Nanobody substitutions against a Lactobacillus delbrueckii signaling protein

The target is a signaling protein from Lactobacillus delbrueckii, possibly a single domain of it. The site is a patch of strands and an adjoining loop, with exposed aromatic and aliphatic side chains.

Target sequence: MQEKEELKQYLIDHLDEAIEKHYLQVYYQPVIRTLTGRLCGAEALIRWIDPVKGFLSPDDFSPLFEEMNLSYKVDRYVIQEVTQGLRGRIDKGILQ

Starting nanobody: QVQLVETGGGLVQPGGSLRLSCAASGFNFDDYLFGWARQVPGKGLEWVSYILDDGRTIYQDSVKGRFTISRDNAKSTVYLQMNSLKPEDTAVYYCATVDPYSSSGGEDVSWGQGTQVTVSS

Predicted complex (target, then binder):
Amino acid sequence: MQEKEELKQYLIDHLDEAIEKHYLQVYYQPVIRTLTGRLCGAEALIRWIDPVKGFLSPDDFSPLFEEMNLSYKVDRYVIQEVTQGLRGRIDKGILQ
Amino acid sequence: QVQLVETGGGLVQPGGSLRLSCAASGFNFDDYLFGWARQVPGKGLEWVSYILDDGRTIYQDSVKGRFTISRDNAKSTVYLQMNSLKPEDTAVYYCATVDPYSSSGGEDVSWGQGTQVTVSS
Repeated sequence: MQEKEELKQYLIDHLDEAIEKHYLQVYYQPVIRTLTGRLCGAEALIRWIDPVKGFLSPDDFSPLFEEMNLSYKVDRYVIQEVTQGLRGRIDKGILQ
Repeated sequence: QVQLVETGGGLVQPGGSLRLSCAASGFNFDDYLFGWARQVPGKGLEWVSYILDDGRTIYQDSVKGRFTISRDNAKSTVYLQMNSLKPEDTAVYYCATVDPYSSSGGEDVSWGQGTQVTVSS
């Protein structure tokens, strides 16, 4: 209980750094329609790899940031990562 | 089945160097994230360094500039080069891995058995 509250405060205090230093990472799973076999979209998976706290579960940070009205920072980062093509292997792997 | 085997630990004098290796098998190595954590007897686990699937690295402040993590995807091996070692670096070092596409996102960490590093004059 006390550790969970300390983790919450840590996450709030370090979100801006996690964005700046890319401790937040975006992974995509293609969504395929079973009936047609066609790609119908992609699901964005958000991961936080923290230098102190390790591999953080989305369950640790996503509900917290929604509650604290900080989700817009994460959403903005995801859009930025998608548009910048920071996943450079998309250019190398998918465009082939 | 994920298997991780650490090697390269040993006894070294302060200021010395060691290179740890983590041989991985049982999964698609290229897609996984890796890290090193360490445990001093009687203390909790401390994360040290990470390497992502795209090769980007993350370091704890206390080892930044002294430790270098790397991966060789062709050999399915992760390395931790440890330079300028200090007595406080003495610990059992564990290799760890996670699938970033897992639904848990970080709670399904797989661990090796550990390798002892002792820094003593």

Nothing here is measured: every structure and every effect on binding is a prediction. Numbering is sequential along each chain and follows no antibody scheme.

At the start, binder L33, W47, Y50, L52, I58 and V98 gather around the target loop from I49 to F55, while CDR3 reaches target Y27, Q29, R47 and S57. Each mutant is built on the running best, initially this starting design, and compared with it.

1. L to W at position 33 and Y to H at position 101. The CDR1 leucine rests on target I49 and F55, the CDR3 tyrosine on target Y27 and Q29. The pair is predicted to weaken binding greatly. No reliable complex emerges; tryptophan may crowd the loop, though the histidine could also be responsible.

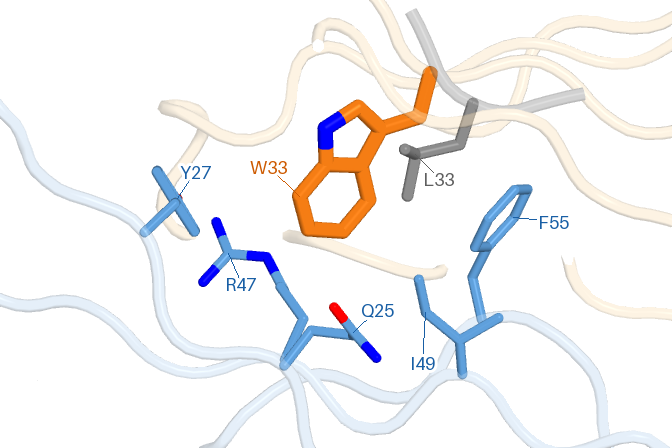
L to W at position 33, with the old side chain gray, the new one orange and target residues, including I49 and F55, blue. Throughout, dashed lines are the polar contacts of just the one model drawn; the description keeps to bonds found in a majority of the models.

2. Y to L at position 50, Y to W at position 101 and S to D at position 104. Binder Y50, in CDR2, covers target I49, D50, P51, G54 and F55 and hydrogen-bonds to that loop's backbone. Binder Y101 meets target Y27 and Q29, and S104 makes a backbone hydrogen bond with target S57. Predicted binding is improved, and this becomes the running best. Leucine keeps target I49, G54 and F55, tryptophan adds target Y28, and aspartate finds no steady partner. Binder W47 also picks up target K53. The added packing may outweigh the lost hydrogen bonds, but no substitution is isolated.

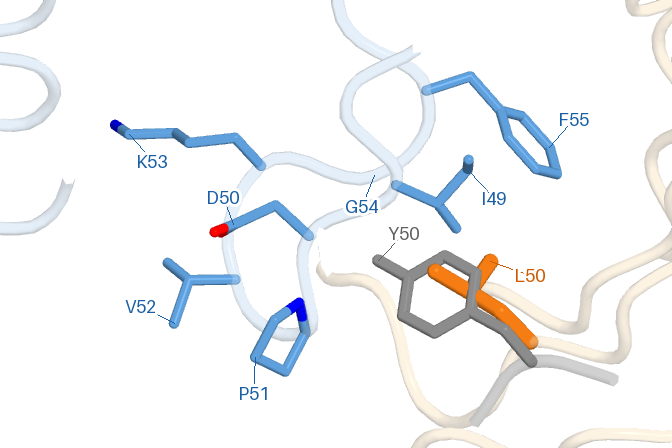
Y to L at position 50, against the target loop from I49 to F55.

3. I to L at position 58 and V to L at position 98. The isoleucine touches target Y23, I49 and P51, the valine target F55. Swapping these in is expected to leave a much weaker binder, with no dependable placement. Both stay hydrophobic, so shape or size may be the problem.

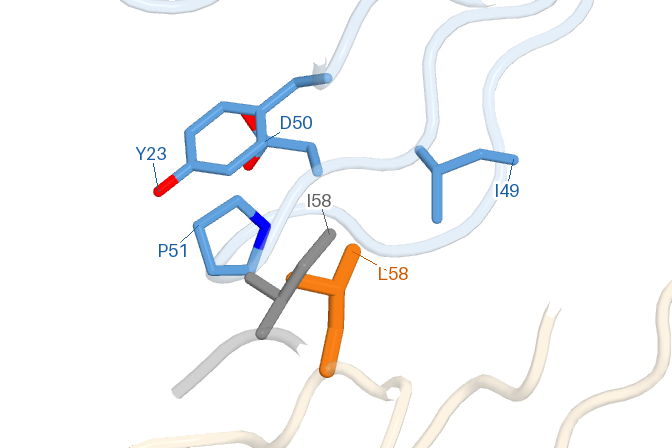
I to L at position 58, near target Y23, I49 and P51.

4. L to Y at position 50 and W to Y at position 101. The leucine contacts target I49, G54 and F55, the tryptophan target Y27 through Q29. The modelled hold is far looser, and the docking uncertain. This is the starting design plus D104, which suggests that the aspartate alone does not account for mutant 2's gain.

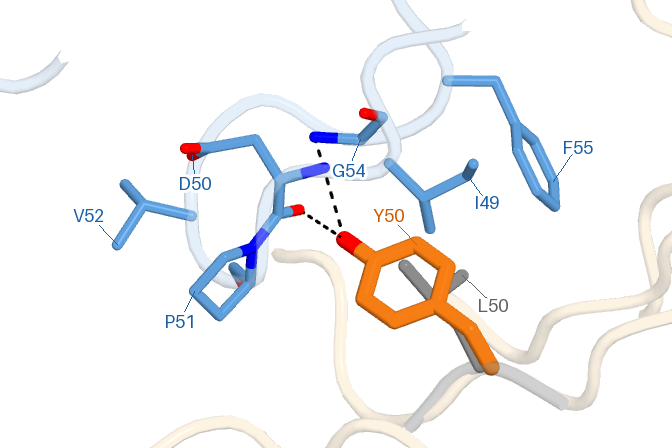
L to Y at position 50, beside target I49, P51 and F55.

5. P to V at position 100 and W to D at position 101. The proline lies against target Y27 and makes a backbone hydrogen bond with target R47; the tryptophan spans target Y27 through Q29. The prediction classes this mutant as strongly affinity-reducing. No clear binding mode remains, perhaps because CDR3 loses both rigidity and aromatic surface.

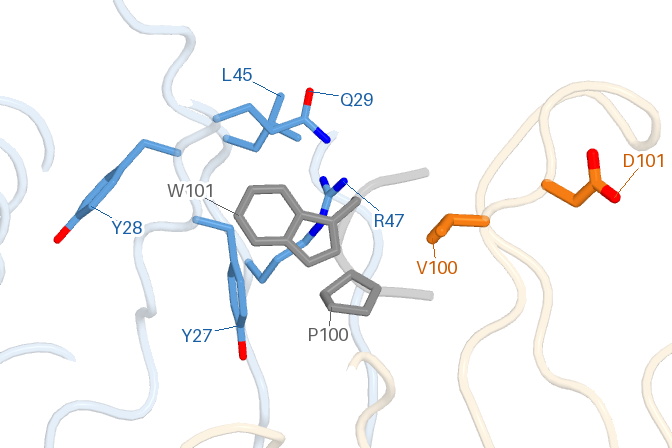
W to D at position 101 and P to V at position 100, overlaid on the earlier pose near target Y27 and R47.

6. V to T at position 98 and W to Y at position 101. The valine touches target F55, the tryptophan target Y27 through Q29. Together they improve predicted binding, and both carry forward. Threonine, shaped much like valine, stays on target F55, while tyrosine keeps only target Y27. The contacts do not explain the gain.

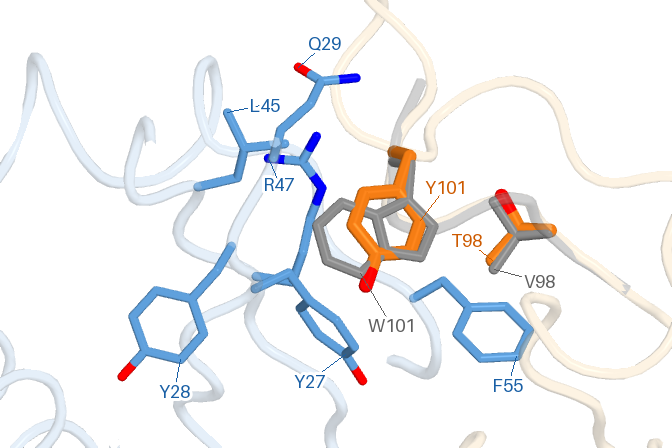
W to Y at position 101 and V to T at position 98, with target Y27, Q29 and F55.

7. L to D at position 33, L to Y at position 50 and L to I at position 52. These leucines surround target I49, between them also reaching Q25, G54 and F55. Computed binding is severely impaired, with no settled pose. Placing a charge against hydrophobic side chains is one plausible cost.

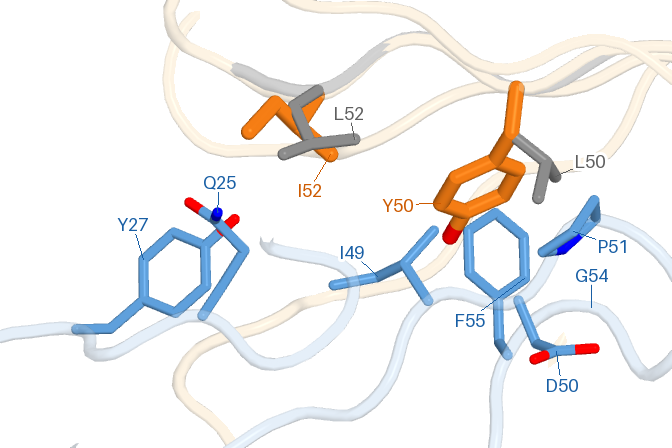
L to Y at position 50 and L to I at position 52, overlaid on the earlier pose near target Q25, I49 and F55.

8. F to M at position 34, L to V at position 50 and Y to V at position 59. The leucine sits on target I49, G54 and F55; the phenylalanine only grazes target F55, and the tyrosine target P51. These swaps are predicted to leave a weaker binder. Binder V50 loses target G54, although binder R56 gains a hydrogen bond to target Q25. The other replacements stay peripheral, so valine may be too short at position 50.

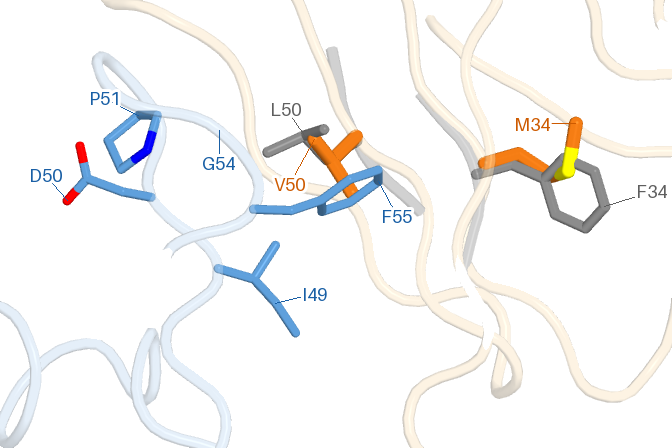
L to V at position 50 and F to M at position 34, with target I49, G54 and F55.

9. L to V at position 52 and Y to N at position 101. The leucine meets target Q25 and I49, the tyrosine target Y27. The expected hold is much looser. The complex is poorly defined, possibly because smaller side chains leave these surfaces uncovered.

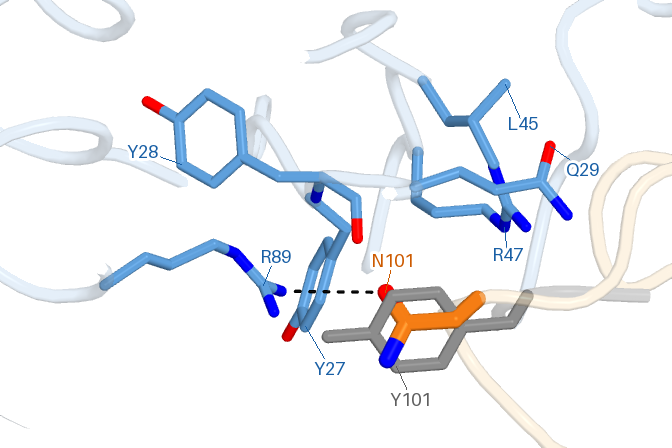
Y to N at position 101, near target Y27, Q29 and L45.

10. D to L at position 53, I to V at position 58 and Y to F at position 101. The aspartate hydrogen-bonds to target Y27, which the tyrosine also touches; the isoleucine contacts target Y23, I49 and P51. This mutant is computed to be sharply affinity-reducing. With no trustworthy structure, loss of the aspartate's hydrogen bond is only one candidate cause.

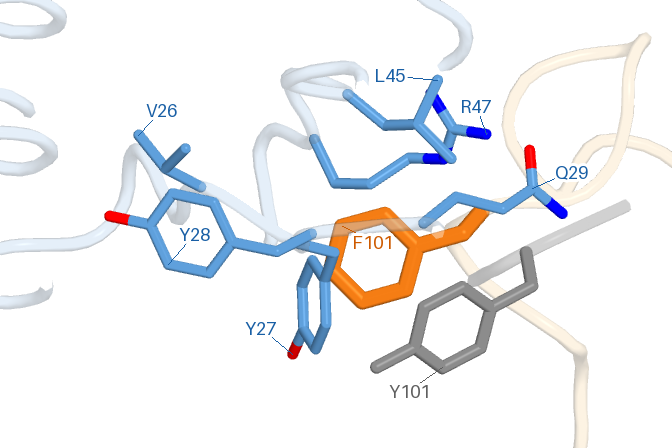
Y to F at position 101, overlaid on the earlier pose near target Y27, Y28 and Q29.

11. L to Q at position 50, L to N at position 52 and Y to E at position 101. The leucines flank target I49, and the tyrosine rests on target Y27. The set greatly weakens predicted binding and yields no convincing complex. Polar replacements probably pay to shed water while offering less hydrophobic packing.

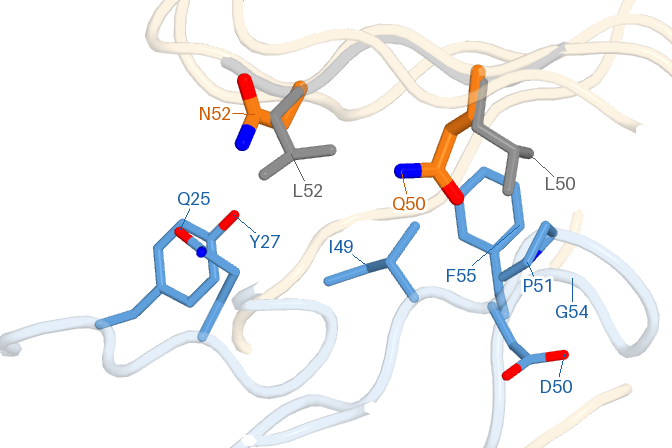
L to Q at position 50 and L to N at position 52, overlaid on the earlier pose near target Q25, I49 and F55.

12. Y to L at position 101, S to F at position 102 and V to S at position 109. The old residues respectively touch target Y27, make a backbone hydrogen bond with target R47 and lean on target F55. Modelled binding is heavily impaired. The placement is unreliable, so the cause cannot be traced, though reshaping CDR3 could disturb all these contacts.

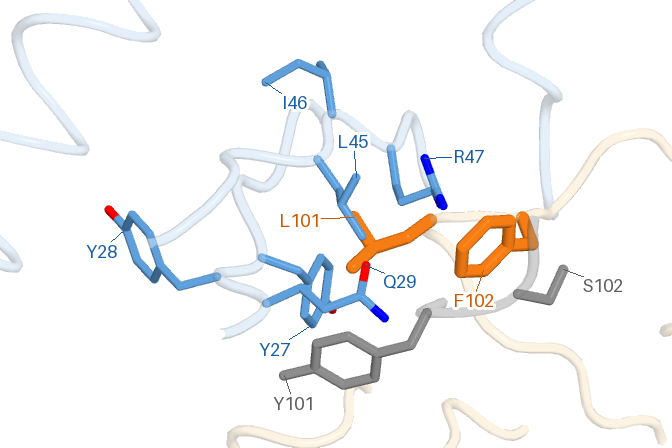
Y to L at position 101 and S to F at position 102, overlaid on the earlier pose near target Y27 and R47.

13. I to V at position 58 and G to D at position 105. The isoleucine contacts target Y23, I49 and P51; the glycine skims target R47 and L56 through P58. The swaps are expected to give a far weaker binder, without a defined pose. Trimmed packing or the loss of glycine's backbone freedom could be responsible.

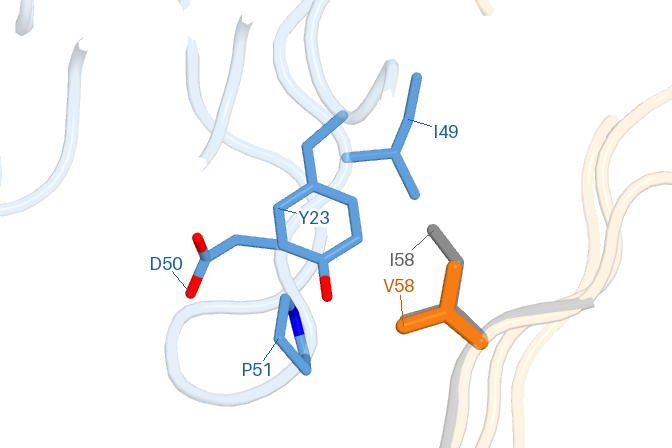
I to V at position 58, overlaid on the earlier pose near target Y23, I49 and P51.

14. L to F at position 50 and D to F at position 104. The leucine covers target I49, G54 and F55, while the aspartate hardly reaches target S57. The predicted hold is tighter, making this the running best. Binder F50 adds target D50 and P51, and F104 settles against target R47, I49 and F55. Binder Y101 gains target Q29 and L45, while E107 leaves both target S57 and the like-charged D59. Broader nonpolar coverage of the loop probably helps, though the two rings' shares cannot be separated.

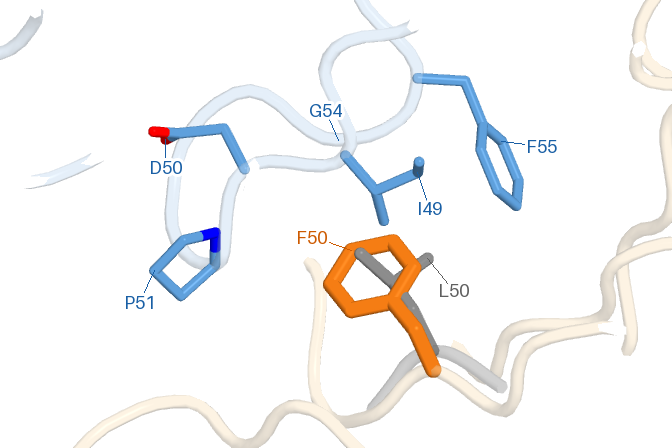
L to F at position 50, against target I49, D50, P51, G54 and F55.

15. G to L at position 35, L to R at position 52 and Y to R at position 59. The leucine at 52 contacts target Q25 and I49; the glycine just brushes target F55, and the tyrosine target P51. The mutant is predicted to be strongly affinity-reducing. No credible docking results, perhaps owing to added bulk and charge near the hydrophobic patch.

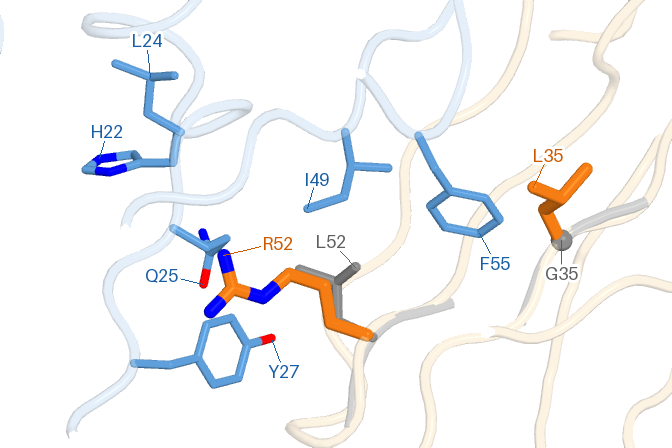
L to R at position 52 and G to L at position 35, overlaid on the earlier pose near target Q25, I49 and F55.

16. L to Q at position 52 and S to R at position 103. The leucine lies on target Q25 and I49, the serine at the fringe of target S57 and P58. The pair weakens computed binding by a wide margin. Glutamine keeps leucine's partners and hydrogen-bonds to target Y27. Arginine forms a salt bridge with target E43, hydrogen bonds with target Q29 and S57, and a contact with target L45. However, binder F104 comes off target R47, I49 and F55, which may cost more than the polar contacts repay.

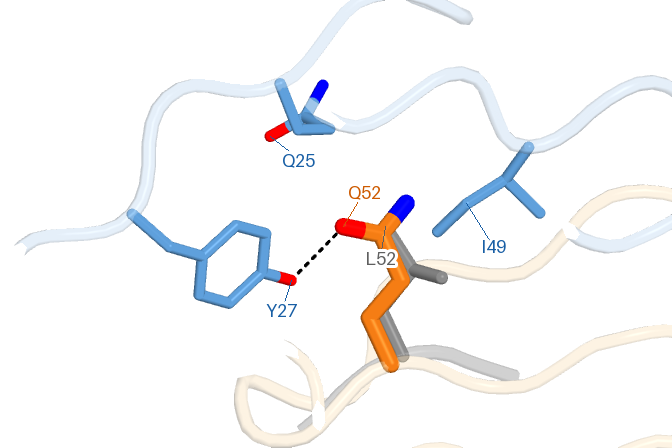
L to Q at position 52, with target Q25, Y27 and I49.

17. F to L at position 34, D to V at position 53 and S to P at position 102. The phenylalanine grazes target F55, the aspartate hydrogen-bonds to target Y27, and the serine has a backbone hydrogen bond with target R47. Predicted binding is greatly impaired. Valine and proline touch the same partners without those bonds. Binder D99 and E107 now engage target R47, and E107 also meets target F55, but binder F104 again loses its packing, a likely part of the cost.

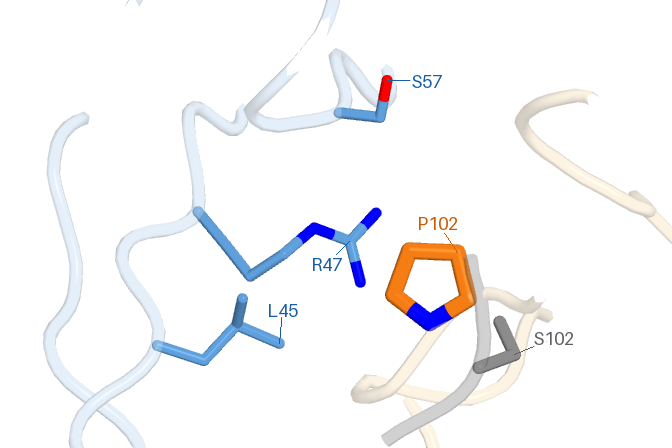
S to P at position 102, with target L45, R47 and S57.

18. L to Y at position 33 and Y to L at position 59. Binder L33 rests on target I49 and F55, and Y59 scarcely meets target P51. The exchange is expected to leave a much weaker binder, with no reliable orientation. As in mutant 1, an aromatic ring may be too large at position 33.

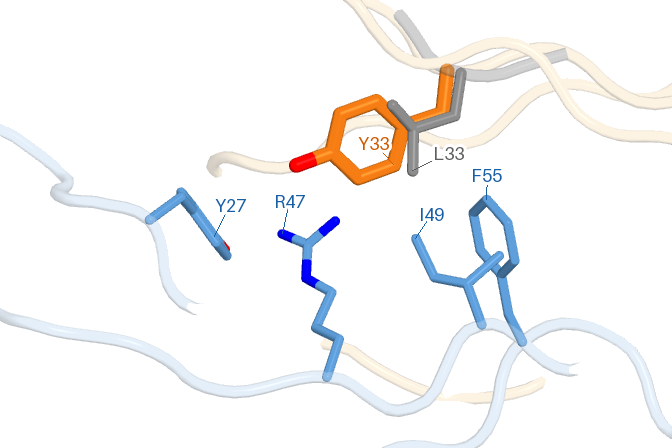
L to Y at position 33, near target Y27, R47, I49 and F55.

19. F to L at position 34, F to L at position 50 and P to T at position 100. Binder F34 grazes target F55, F50 lies across the target loop, and P100 meets target Y27 and R47. The modelled hold is far looser, and the complex unresolved. Leucine at 50 serves in earlier running bests, so the other substitutions may contribute, for example by relaxing CDR3.

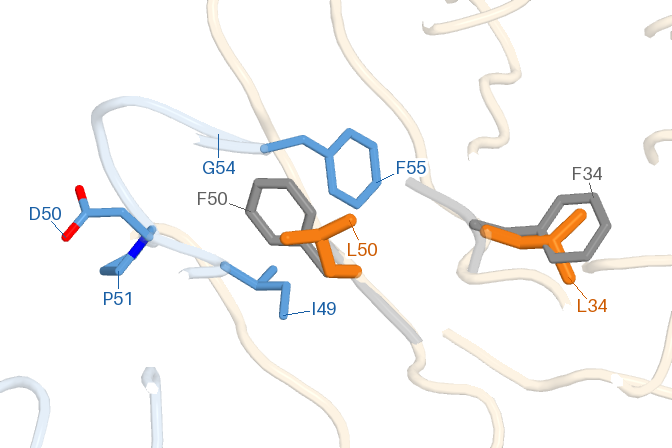
F to L at positions 50 and 34, overlaid on the earlier pose near target I49, P51 and F55.

The overall best is mutant 14, which has a confidently modelled interface and is predicted to bind far better than the start. Its net substitutions are Y to F at position 50, V to T at position 98 and S to F at position 104.

Final nanobody: QVQLVETGGGLVQPGGSLRLSCAASGFNFDDYLFGWARQVPGKGLEWVSFILDDGRTIYQDSVKGRFTISRDNAKSTVYLQMNSLKPEDTAVYYCATTDPYSSFGGEDVSWGQGTQVTVSS

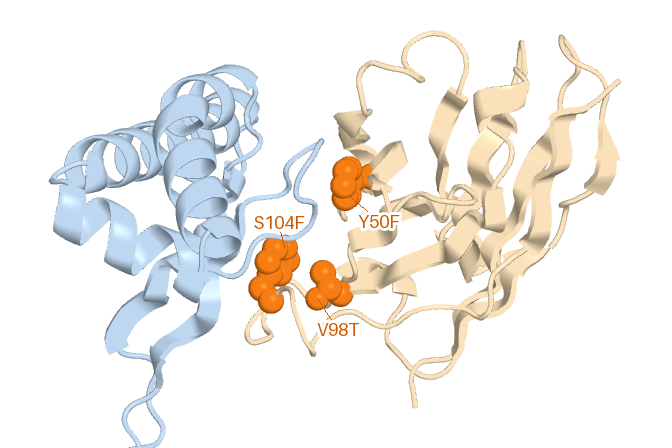
The final complex, with the target pale blue, the binder pale orange and side chains that differ from the start as orange spheres.

The predictions favor a close hydrophobic fit around target I49 and F55: phenylalanines at binder positions 50 and 104, supported by L33, W47, L52, I58, V109 and a compact T98. Along the target strands, they favor an aromatic residue at binder position 101, binder D53 hydrogen-bonding to target Y27, and binder P100 and S102 keeping their backbone hydrogen bonds with target R47.

They disfavor mutants with bulk or charge at position 33, small or nonaromatic polar residues at 50, or replacements at 52, 53, 58, 100 or 102, although each was tested only alongside other substitutions. New salt bridges and hydrogen bonds appear to be a poor trade when binder F104 loses its place on the target.